Engineer: The site on this bacterial cytochrome c-552/4 domain-containing protein mixes exposed hydrophobic side chains with lysines, arginines and glutamates, so a binder has to cover greasy surface while accommodating the charges around it.

The target sequence is: MRFTRLFISAAFLVTASAWNADAKPKYVGVDGCKCHKSEIADWERSAHAKAFDLLSPGKKETKKKKANLDPDKDYSSDSKCLQCHSIGYKEDGGFTDISSTPKLSGVGCEMCHGPGSEYRQIHKEKTTRFTRAEVKAAGQKFGSVDPEVCNSCHKHKDNPFRNDNFDVKEALKDSRAFHKLYPLEGNH

The starting minibinder, 68 residues long, is: QEELESEMYDLFQKAVRLLYDKKHGKAGDKSEEEYQAIMKRMREVKEESGNKEEPDLYLFPLDLYEKQ

Modelled complex:
């Protein structure tokens, strides 16, 4: 939800910089998260990182047939699939296609943590330690402590493999699904 | 309320570091005592916050990490 810009007048030209502080977060892709090397290495090995590849012909043929999908069809431009198999499809800075935005393919960092254009700038600042409230206000979500990021795909009505009984706490026990916890450095 | 959430986040980060150091053979002499003090304070923050579900979302991932 959005805005606190209630009323604008010429008298607010001196305060126009406050609106820049309210910029809507945009997706930046995994290269915008590259300081988190250990987390990225874990994620690269996960099924989530490879989720876009499943949209190719010949992948998961038995599962596709059971779901009344065509296993020989290329689903890589299907909008119902892309909303979960890529990051930020049809949103600012998000996935468009694999040739233009390859770093936004799969269930990447920003699917779980939110679009990173604003909170990554806070992470990069070294002058003061930031709070969880500040990065949350800048659009950061915290993955396992925000279970709706999981349910948004696993229970989504367009998911042909949706599990209405999906249990986030049980799913979190599979450490191969996402990165491990690592100490954070710097101003975290 | 935001002060308690900020404290919880800071305690979580300290707990992760202590667990990481223990798992990698870097635990100091007082690491276990410090970890237990952090866990005790996190449980107190949960009670003080009134938001029992949100503080629990910090404690559950730590429990999983500890058991790995």
């Amino acid at each position: 939800m959005r805005f606190t810009r209630l009323f604008i007048s010429a008298a607010f030209l001196v305060t126009a910089s406050a609106w820049n502080a309210d910029a809507k977060p945009k997706y930046v892709g995994v290269d915008g998260c590259k300081c988190h090397k250990s987390e990225i290495a874990d994620w690269e090995r996960s099924a989530h990182a490879k989720a876009f590849d499943l949209l190719s012909p010949g992948k998961k043929e038995t599962k596709k047939k059971k779901a009344n999908l065509d296993p020989d069809k290329d689903y890589s431009s299907d909008s119902k699939c892309l909303q979960c198999h890529s990051i930020g499809y049809k949103e600012d800075g998000g996935f468009t296609d694999i040739s233009s935005t390859p770093k936004l393919s799969g269930v990447g960092c920003e699917m779980c943590h939110g679009p990173g254009s604003e909170y990554r700038q806070i992470h990069k600042e070294k002058t003061t330690r930031f709070t969880r409230a500040e990065v949350k206000a800048a659009g950061q979500k915290f993955g396992s402590v925000d279970p709706e990021v999981c349910n948004s795909c696993h229970k989504h009505k367009d998911n042909p493999f949706r599990n209405d009984n999906f249990d986030v706490k049980e799913a979190l026990k599979d450490s191969r699904a996402f990165h491990k916890l690592y100490p954070l450095e710097g101003n975290h | 309320q935001e002060e308690l959430e900020s404290e919880m986040y800071d305690l979580f980060q300290k707990a992760v570091r202590l667990l990481y150091d223990k798992k990698h053979g870097k635990a100091g002499d007082k690491s276990e005592e410090e970890y237990q003090a952090i866990m005790k304070r996190m449980r107190e923050v949960k009670e003080e916050s009134g938001n029992k579900e949100e503080p629990d979302l910090y404690l559950f991932p730590l429990d999983l990490y500890e058991k790995q």

How do they meet?

Analyst: Every structure and binding effect here is computed, and none is measured. Binder helix 1 runs from target Arg132 and Phe142 to the target stretch from Leu181 to Glu185. Binder helix 3 reaches target Val145, Lys169 and Leu172. All edits are in the binder, and every residue numbered above 100 is the target's.

Engineer: The starting sequence is our working design. What happens in the first trial, with p.Tyr9Glu and p.Arg17Lys in helix 1?

Analyst: Computed binding stays about level, so neither edit is kept. Tyr9 rests against target Arg132 and Phe142, whereas Glu9 meets Thr131 and hydrogen-bonds to the Arg132 backbone. Lys17 only grazes Pro183 and Glu185, losing arginine's salt bridge to the latter. The binder shifts, and new contacts elsewhere may offset the losses.

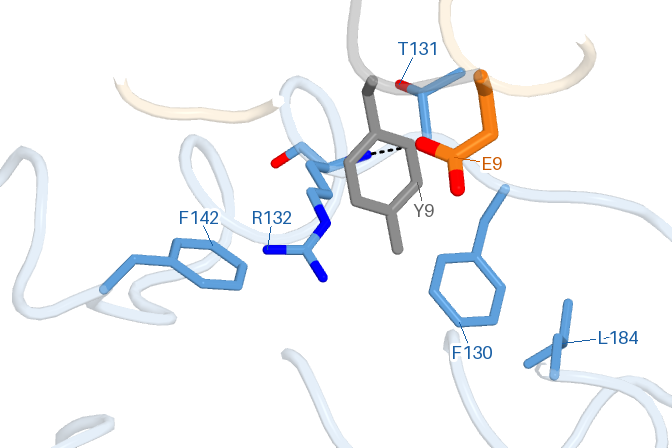
The p.Tyr9Glu edit, with the old side chain gray, the new one orange, and target residues including Thr131, Arg132 and Phe142 blue. These views use one predicted model apiece and draw its polar contacts as dashes; the text goes by what most predictions agree on, which may be fewer bonds.

Engineer: What about p.Glu2Trp in helix 1 with p.Tyr58Trp in helix 3?

Analyst: That variant is predicted to bind worse than the working design. Trp2 finds target Thr131 and Glu134, where Glu2 made little contact. Trp58 still lies against Arg132 but lacks tyrosine's hydrogen bond to it, so extra aromatic surface may be a poor exchange for that polar link.

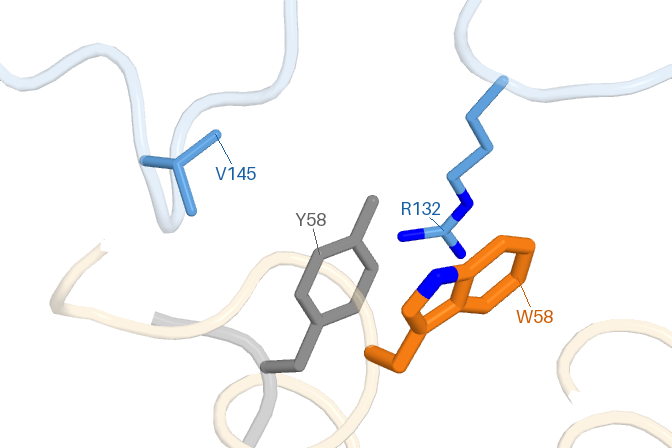
The p.Tyr58Trp edit beside target Arg132 and Val145.

Engineer: And p.Tyr65Met in helix 3 with p.Gln68Glu in the tail?

Analyst: The modelled interface improves, and both edits enter the working design. Met65 keeps contact with target Leu181, though tyrosine's hydrogen bond to that residue's backbone goes. Glu68 hydrogen-bonds to Ser175, which Gln68 only brushed. Elsewhere, binder Glu5 lets go of Arg132 and Lys136. Flexible methionine may suit the leucine, but either edit could account for the gain.

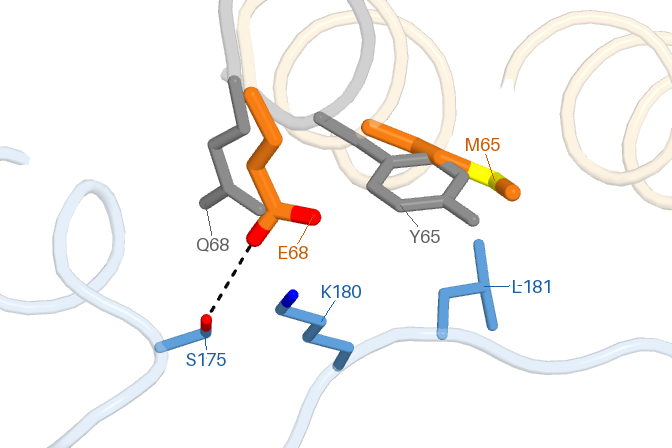
The p.Tyr65Met and p.Gln68Glu edits with target Ser175, Lys180 and Leu181.

Engineer: How do p.Glu5Thr in helix 1 and p.Leu57Pro in helix 3 fare?

Analyst: Computed binding goes down. In the working design, Leu57 sits against target Arg132, Phe142 and Val145, and its backbone hydrogen-bonds to Arg132. Pro57 retains only the packing against Arg132, and proline may also distort the helix. Thr5 loses what were already faint contacts.

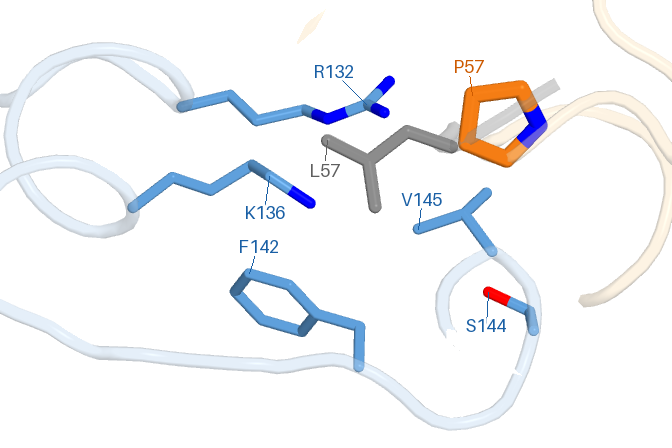
The p.Leu57Pro edit among target Arg132, Phe142 and Val145.

Engineer: What comes of p.Tyr20Leu in helix 1 and p.Phe60Asn in helix 3?

Analyst: The modelled interface deteriorates sharply, and the binder sits differently. Tyr20 covered target Tyr182 and Pro183, while Leu20 meets Glu185 instead. Phe60 lay against Ser144, Lys169 and Leu172, but small, polar Asn60 has no stable partner. Losing a ring from each helix plausibly removes two supports at once.

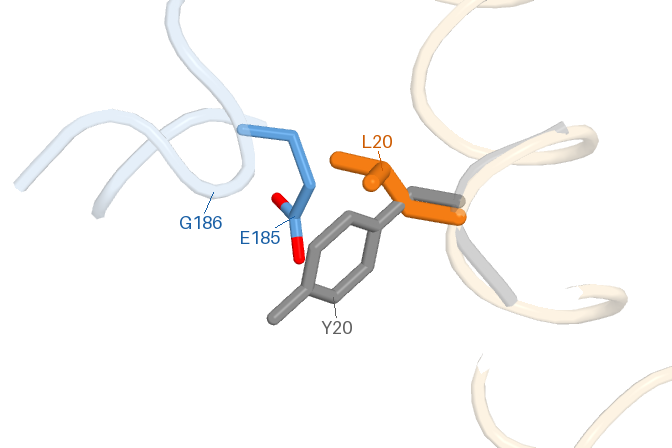
The p.Tyr20Leu edit near target Glu185 and Gly186, with the old binder laid onto the new pose.

Engineer: Then p.Asp10Glu in helix 1 with p.Leu64Gly in helix 3?

Analyst: This pair is predicted to bind far worse, and the binder cannot be placed reliably. Previously, Asp10 formed a salt bridge with target Arg129 and Leu64 touched Leu172. Glutamate preserves the charge, whereas glycine removes a hydrophobic side chain and tends to loosen helices, making it the likelier cause.

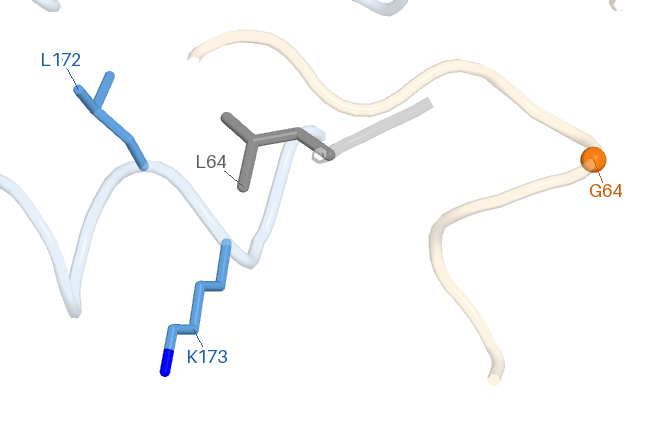
The p.Leu64Gly edit near target Leu172 and Lys173, with the variant laid onto the earlier design's pose.

Engineer: What do p.Arg17Met and p.Tyr20Leu do together in helix 1?

Analyst: Computed binding drops steeply, leaving no trustworthy arrangement from which to read new contacts. Both original residues leaned on target Pro183, and Tyr20 also on Tyr182. Aromatic rings often stack well against proline, which leucine may not reproduce, although neither Leu20 trial isolates that edit.

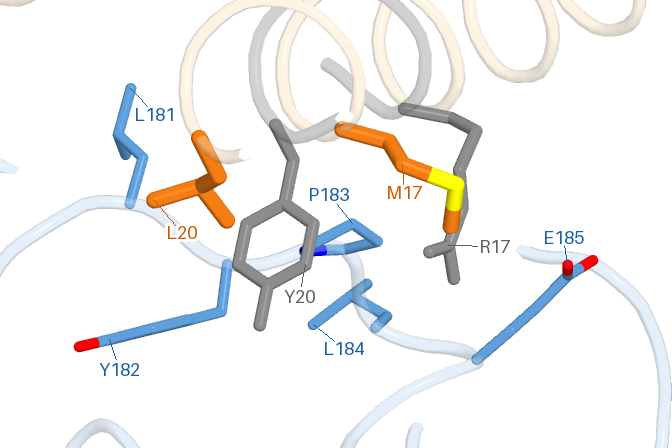
The p.Tyr20Leu and p.Arg17Met edits along target Leu181 to Glu185.

Engineer: And p.Arg17Ala with p.Glu68Asp in the tail?

Analyst: The variant is predicted to bind much worse, with its position on the target uncertain. Alanine removes most of the side chain that reached target Pro183, and aspartate shortens the one that bonded to Ser175. Lost reach at either position could be responsible.

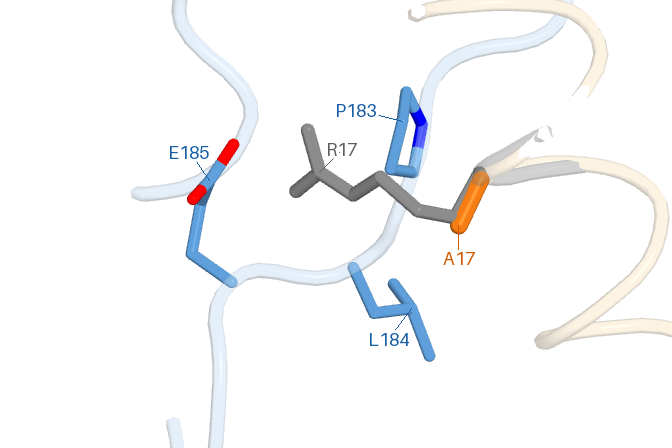
The p.Arg17Ala edit near target Pro183, Leu184 and Glu185, with the variant laid onto the earlier design's pose.

Engineer: The next trial makes p.Leu57Met and p.Phe60Tyr, both in helix 3. What follows?

Analyst: Computed binding goes up, and the working design takes on both edits. Met57 keeps target Val145 but exchanges Arg132 and Phe142 for Ser144 and Lys169. Tyr60 preserves the ring's contacts with Lys169 and Leu172 and adds a hydrogen bond to the Lys169 backbone. Binder Glu54 gains a salt bridge with Arg132 and contact with Val145, while Asp56 pairs with Lys169. The helix seems to settle more favorably, though the credit cannot be divided between the edits.

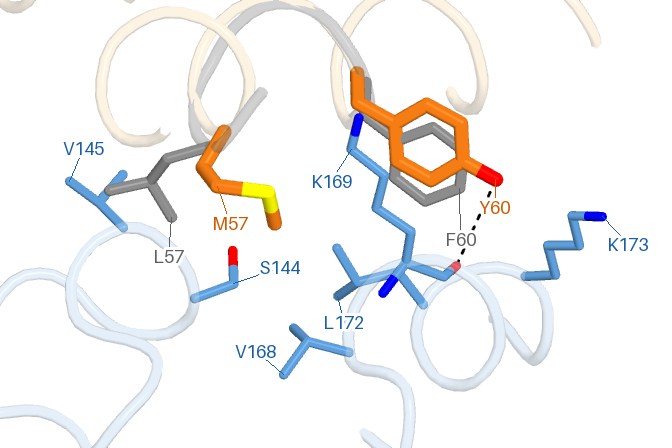
The p.Leu57Met and p.Phe60Tyr edits with target Ser144, Val145, Lys169 and Leu172, the old binder laid onto the new pose.

Engineer: What about p.Ser6Gln in helix 1 and p.Pro61Gln in helix 3?

Analyst: Predicted binding is essentially unchanged, and the working design stands. Both old residues made only glancing contact. Gln6 reaches target Thr131 and hydrogen-bonds to the Arg132 backbone, and Gln61 bonds to the Ser144 backbone. However, binder Tyr58 loses its bond to Arg132 and Met57 leaves Ser144, so gains and losses may cancel.

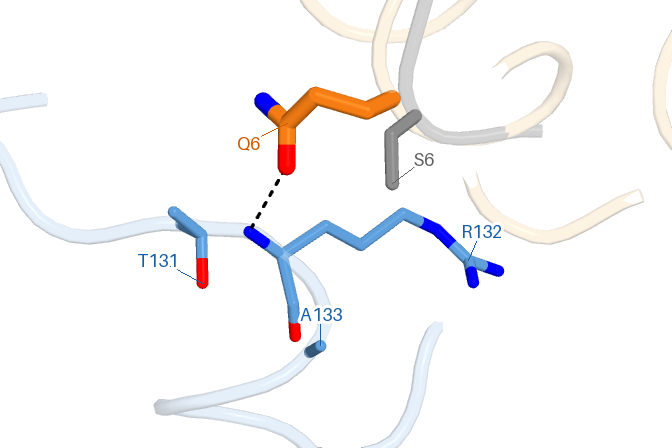
The p.Ser6Gln edit beside target Thr131, Arg132 and Ala133.

Engineer: How does p.Tyr9Glu do alongside p.Glu54Arg in helix 3?

Analyst: The modelled interface deteriorates. Glu9 keeps tyrosine's partners and adds a salt bridge to target Lys136. Arg54 still touches Val145 but cannot pair with Arg132, which also loses its bonds to binder Glu5 and Tyr58 while gaining one to Asp10. Since Glu9 appeared in a neutral pair earlier, I suspect the charge reversal near Arg132.

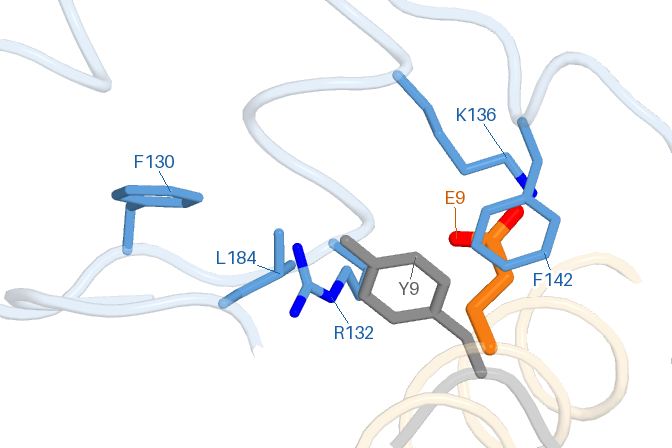
The p.Tyr9Glu edit with target Arg132, Lys136 and Phe142.

Engineer: And p.Glu2Gln with p.Glu68Phe, at opposite ends of the binder?

Analyst: Computed binding falls a long way. Position 2 stays marginal, while Phe68 settles against target Lys173 where Glu68 had skimmed Lys180. The binder shifts, Glu5 and Glu54 lose their salt bridges to Arg132, and Tyr9 leaves Phe142. That rearrangement, or removing two negative charges facing a lysine-rich site, may outweigh the new packing.

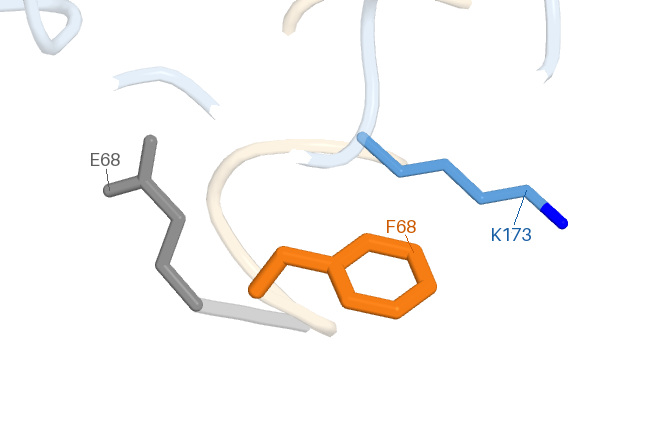
The p.Glu68Phe edit beside target Lys173, with the old binder laid onto the new pose.

Engineer: What happens with p.Glu5Asp and p.Val16Ala in helix 1?

Analyst: The design is predicted to bind far worse, and no dependable placement emerges. In the working design, Glu5 forms salt bridges with target Arg132 and Lys136, and Val16 nestles against Leu181, Tyr182 and Pro183. Aspartate may fall short of the charges, and alanine may leave the hydrophobic patch underfilled.

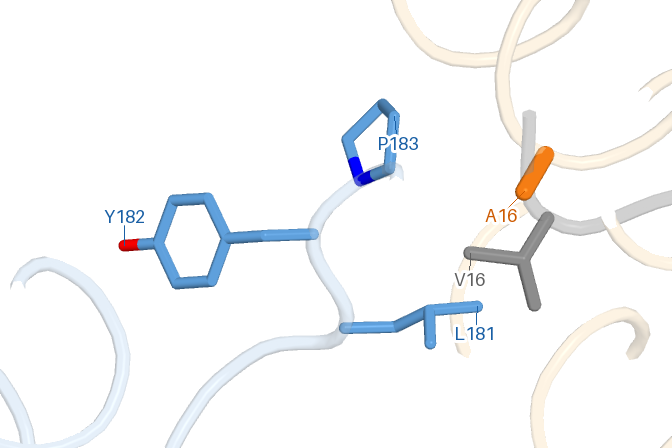
The p.Val16Ala edit against target Leu181, Tyr182 and Pro183.

Engineer: Staying in helix 1, what of p.Glu2Ser and p.Arg17Asn?

Analyst: The modelled interface deteriorates greatly. Ser2 is as peripheral as Glu2, but Asn17 hardly reaches target Pro183 and loses the salt bridge to Glu185. Binder Glu5, Glu54 and Met57 each lose a contact too. Among the replacements for Arg17, only lysine came without a penalty, suggesting a preference for length and positive charge, though each had a companion edit.

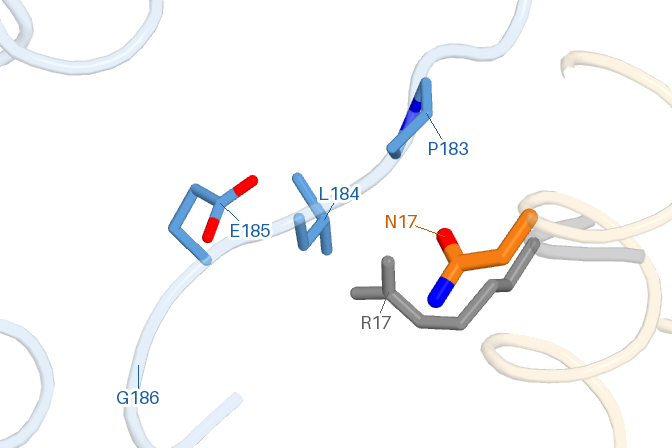
The p.Arg17Asn edit near target Pro183, Leu184 and Glu185.

Engineer: How about p.Glu2Leu with p.Tyr20Trp?

Analyst: Computed binding goes down. Leu2 has no lasting contact, and Trp20 holds target Pro183 but loses Tyr182. The decline is milder than in the Leu20 variants, consistent with a ring helping here and tyrosine fitting better than bulkier tryptophan.

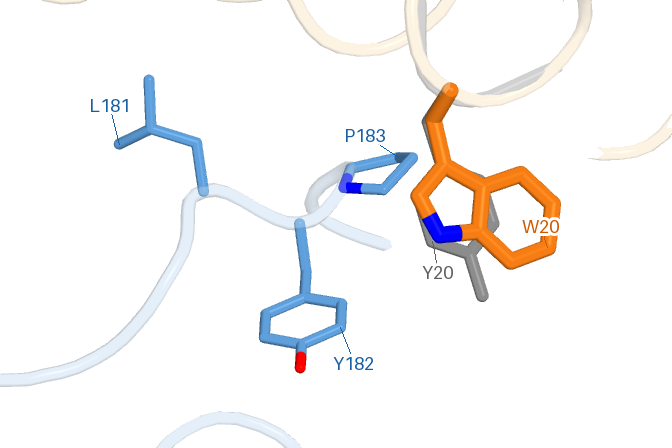
The p.Tyr20Trp edit with target Leu181, Tyr182 and Pro183.

Engineer: And p.Gln13Val in helix 1 with p.Tyr60Gln in helix 3?

Analyst: That combination is predicted to bind worse. Val13 still touches target Leu184. Gln60 keeps the hydrogen bond to the Lys169 backbone but trades Leu172 for Lys173, and binder Leu64 loses Leu172 as well. This suggests that the hydrogen bond cannot substitute for a ring covering the leucine.

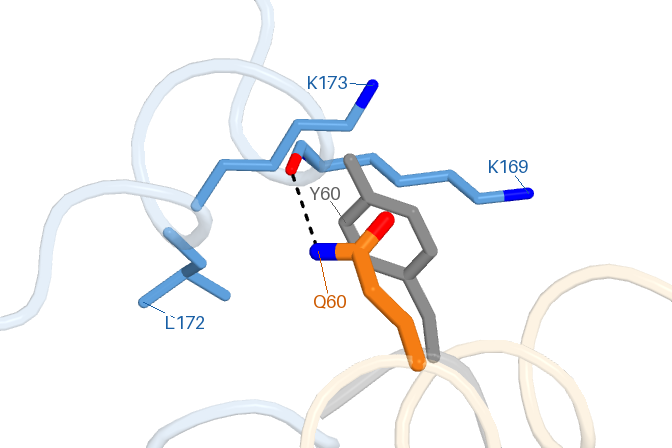
The p.Tyr60Gln edit among target Lys169, Leu172 and Lys173.

Engineer: What do p.Glu2Asp and p.Gln13Ala do in helix 1?

Analyst: The modelled interface deteriorates. Asp2 has no stable partner, and Ala13 scarcely reaches target Leu184, which glutamine lay against. Binder Glu5 and Glu54 lose their salt bridges to Arg132, and Glu53 approaches the like-charged Asp146. The local contacts do not explain those distant changes.

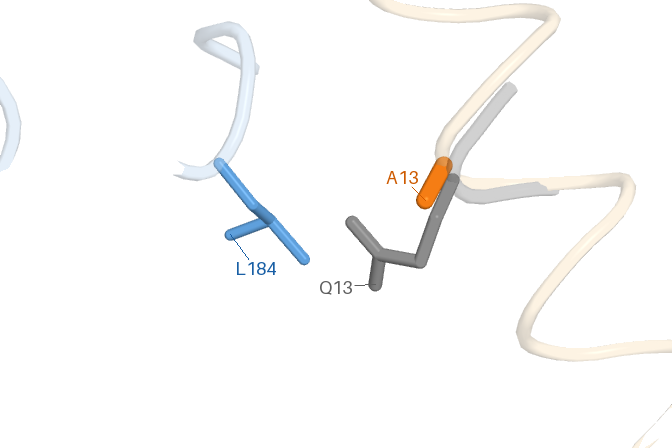
The p.Gln13Ala edit beside target Leu184.

Engineer: Which design comes out best overall?

Analyst: The one carrying p.Leu57Met, p.Phe60Tyr, p.Tyr65Met and p.Gln68Glu. It is predicted to bind far better than the start, with a confidently modelled interface.

Its sequence is: QEELESEMYDLFQKAVRLLYDKKHGKAGDKSEEEYQAIMKRMREVKEESGNKEEPDMYLYPLDLMEKE

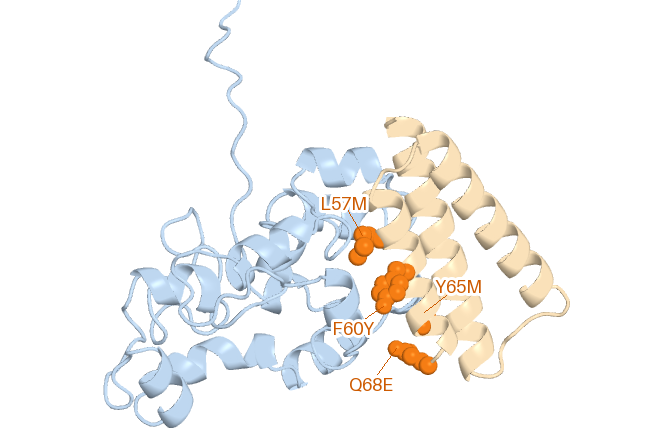
The whole final complex, with the target pale blue, the binder pale orange and the side chains that differ from the start as orange spheres.

Engineer: So what does this target want from a binder?

Analyst: Because the edits came in pairs, individual preferences are inferences. On helix 1, the predictions favor good coverage of target Leu181 to Glu185: hydrophobic Val16, aromatic Tyr20, a long positive side chain at 17, and enough length at 13 to reach Leu184. On helix 3, they favor flexible methionines at 57 and 65 against target Val145 and Leu181, with Tyr60 and Leu64 covering Leu172 and the tyrosine also bonding to the Lys169 backbone.

Around that packing, they favor acidic side chains at binder 5, 54 and 56 facing target Arg132, Lys136 and Lys169, along with Tyr58 bonding to Arg132 and glutamate at 68. They argue against shrinking the packing residues, removing the rings at 20 and 60, reversing the charge at 54, or placing proline at 57 or glycine at 64.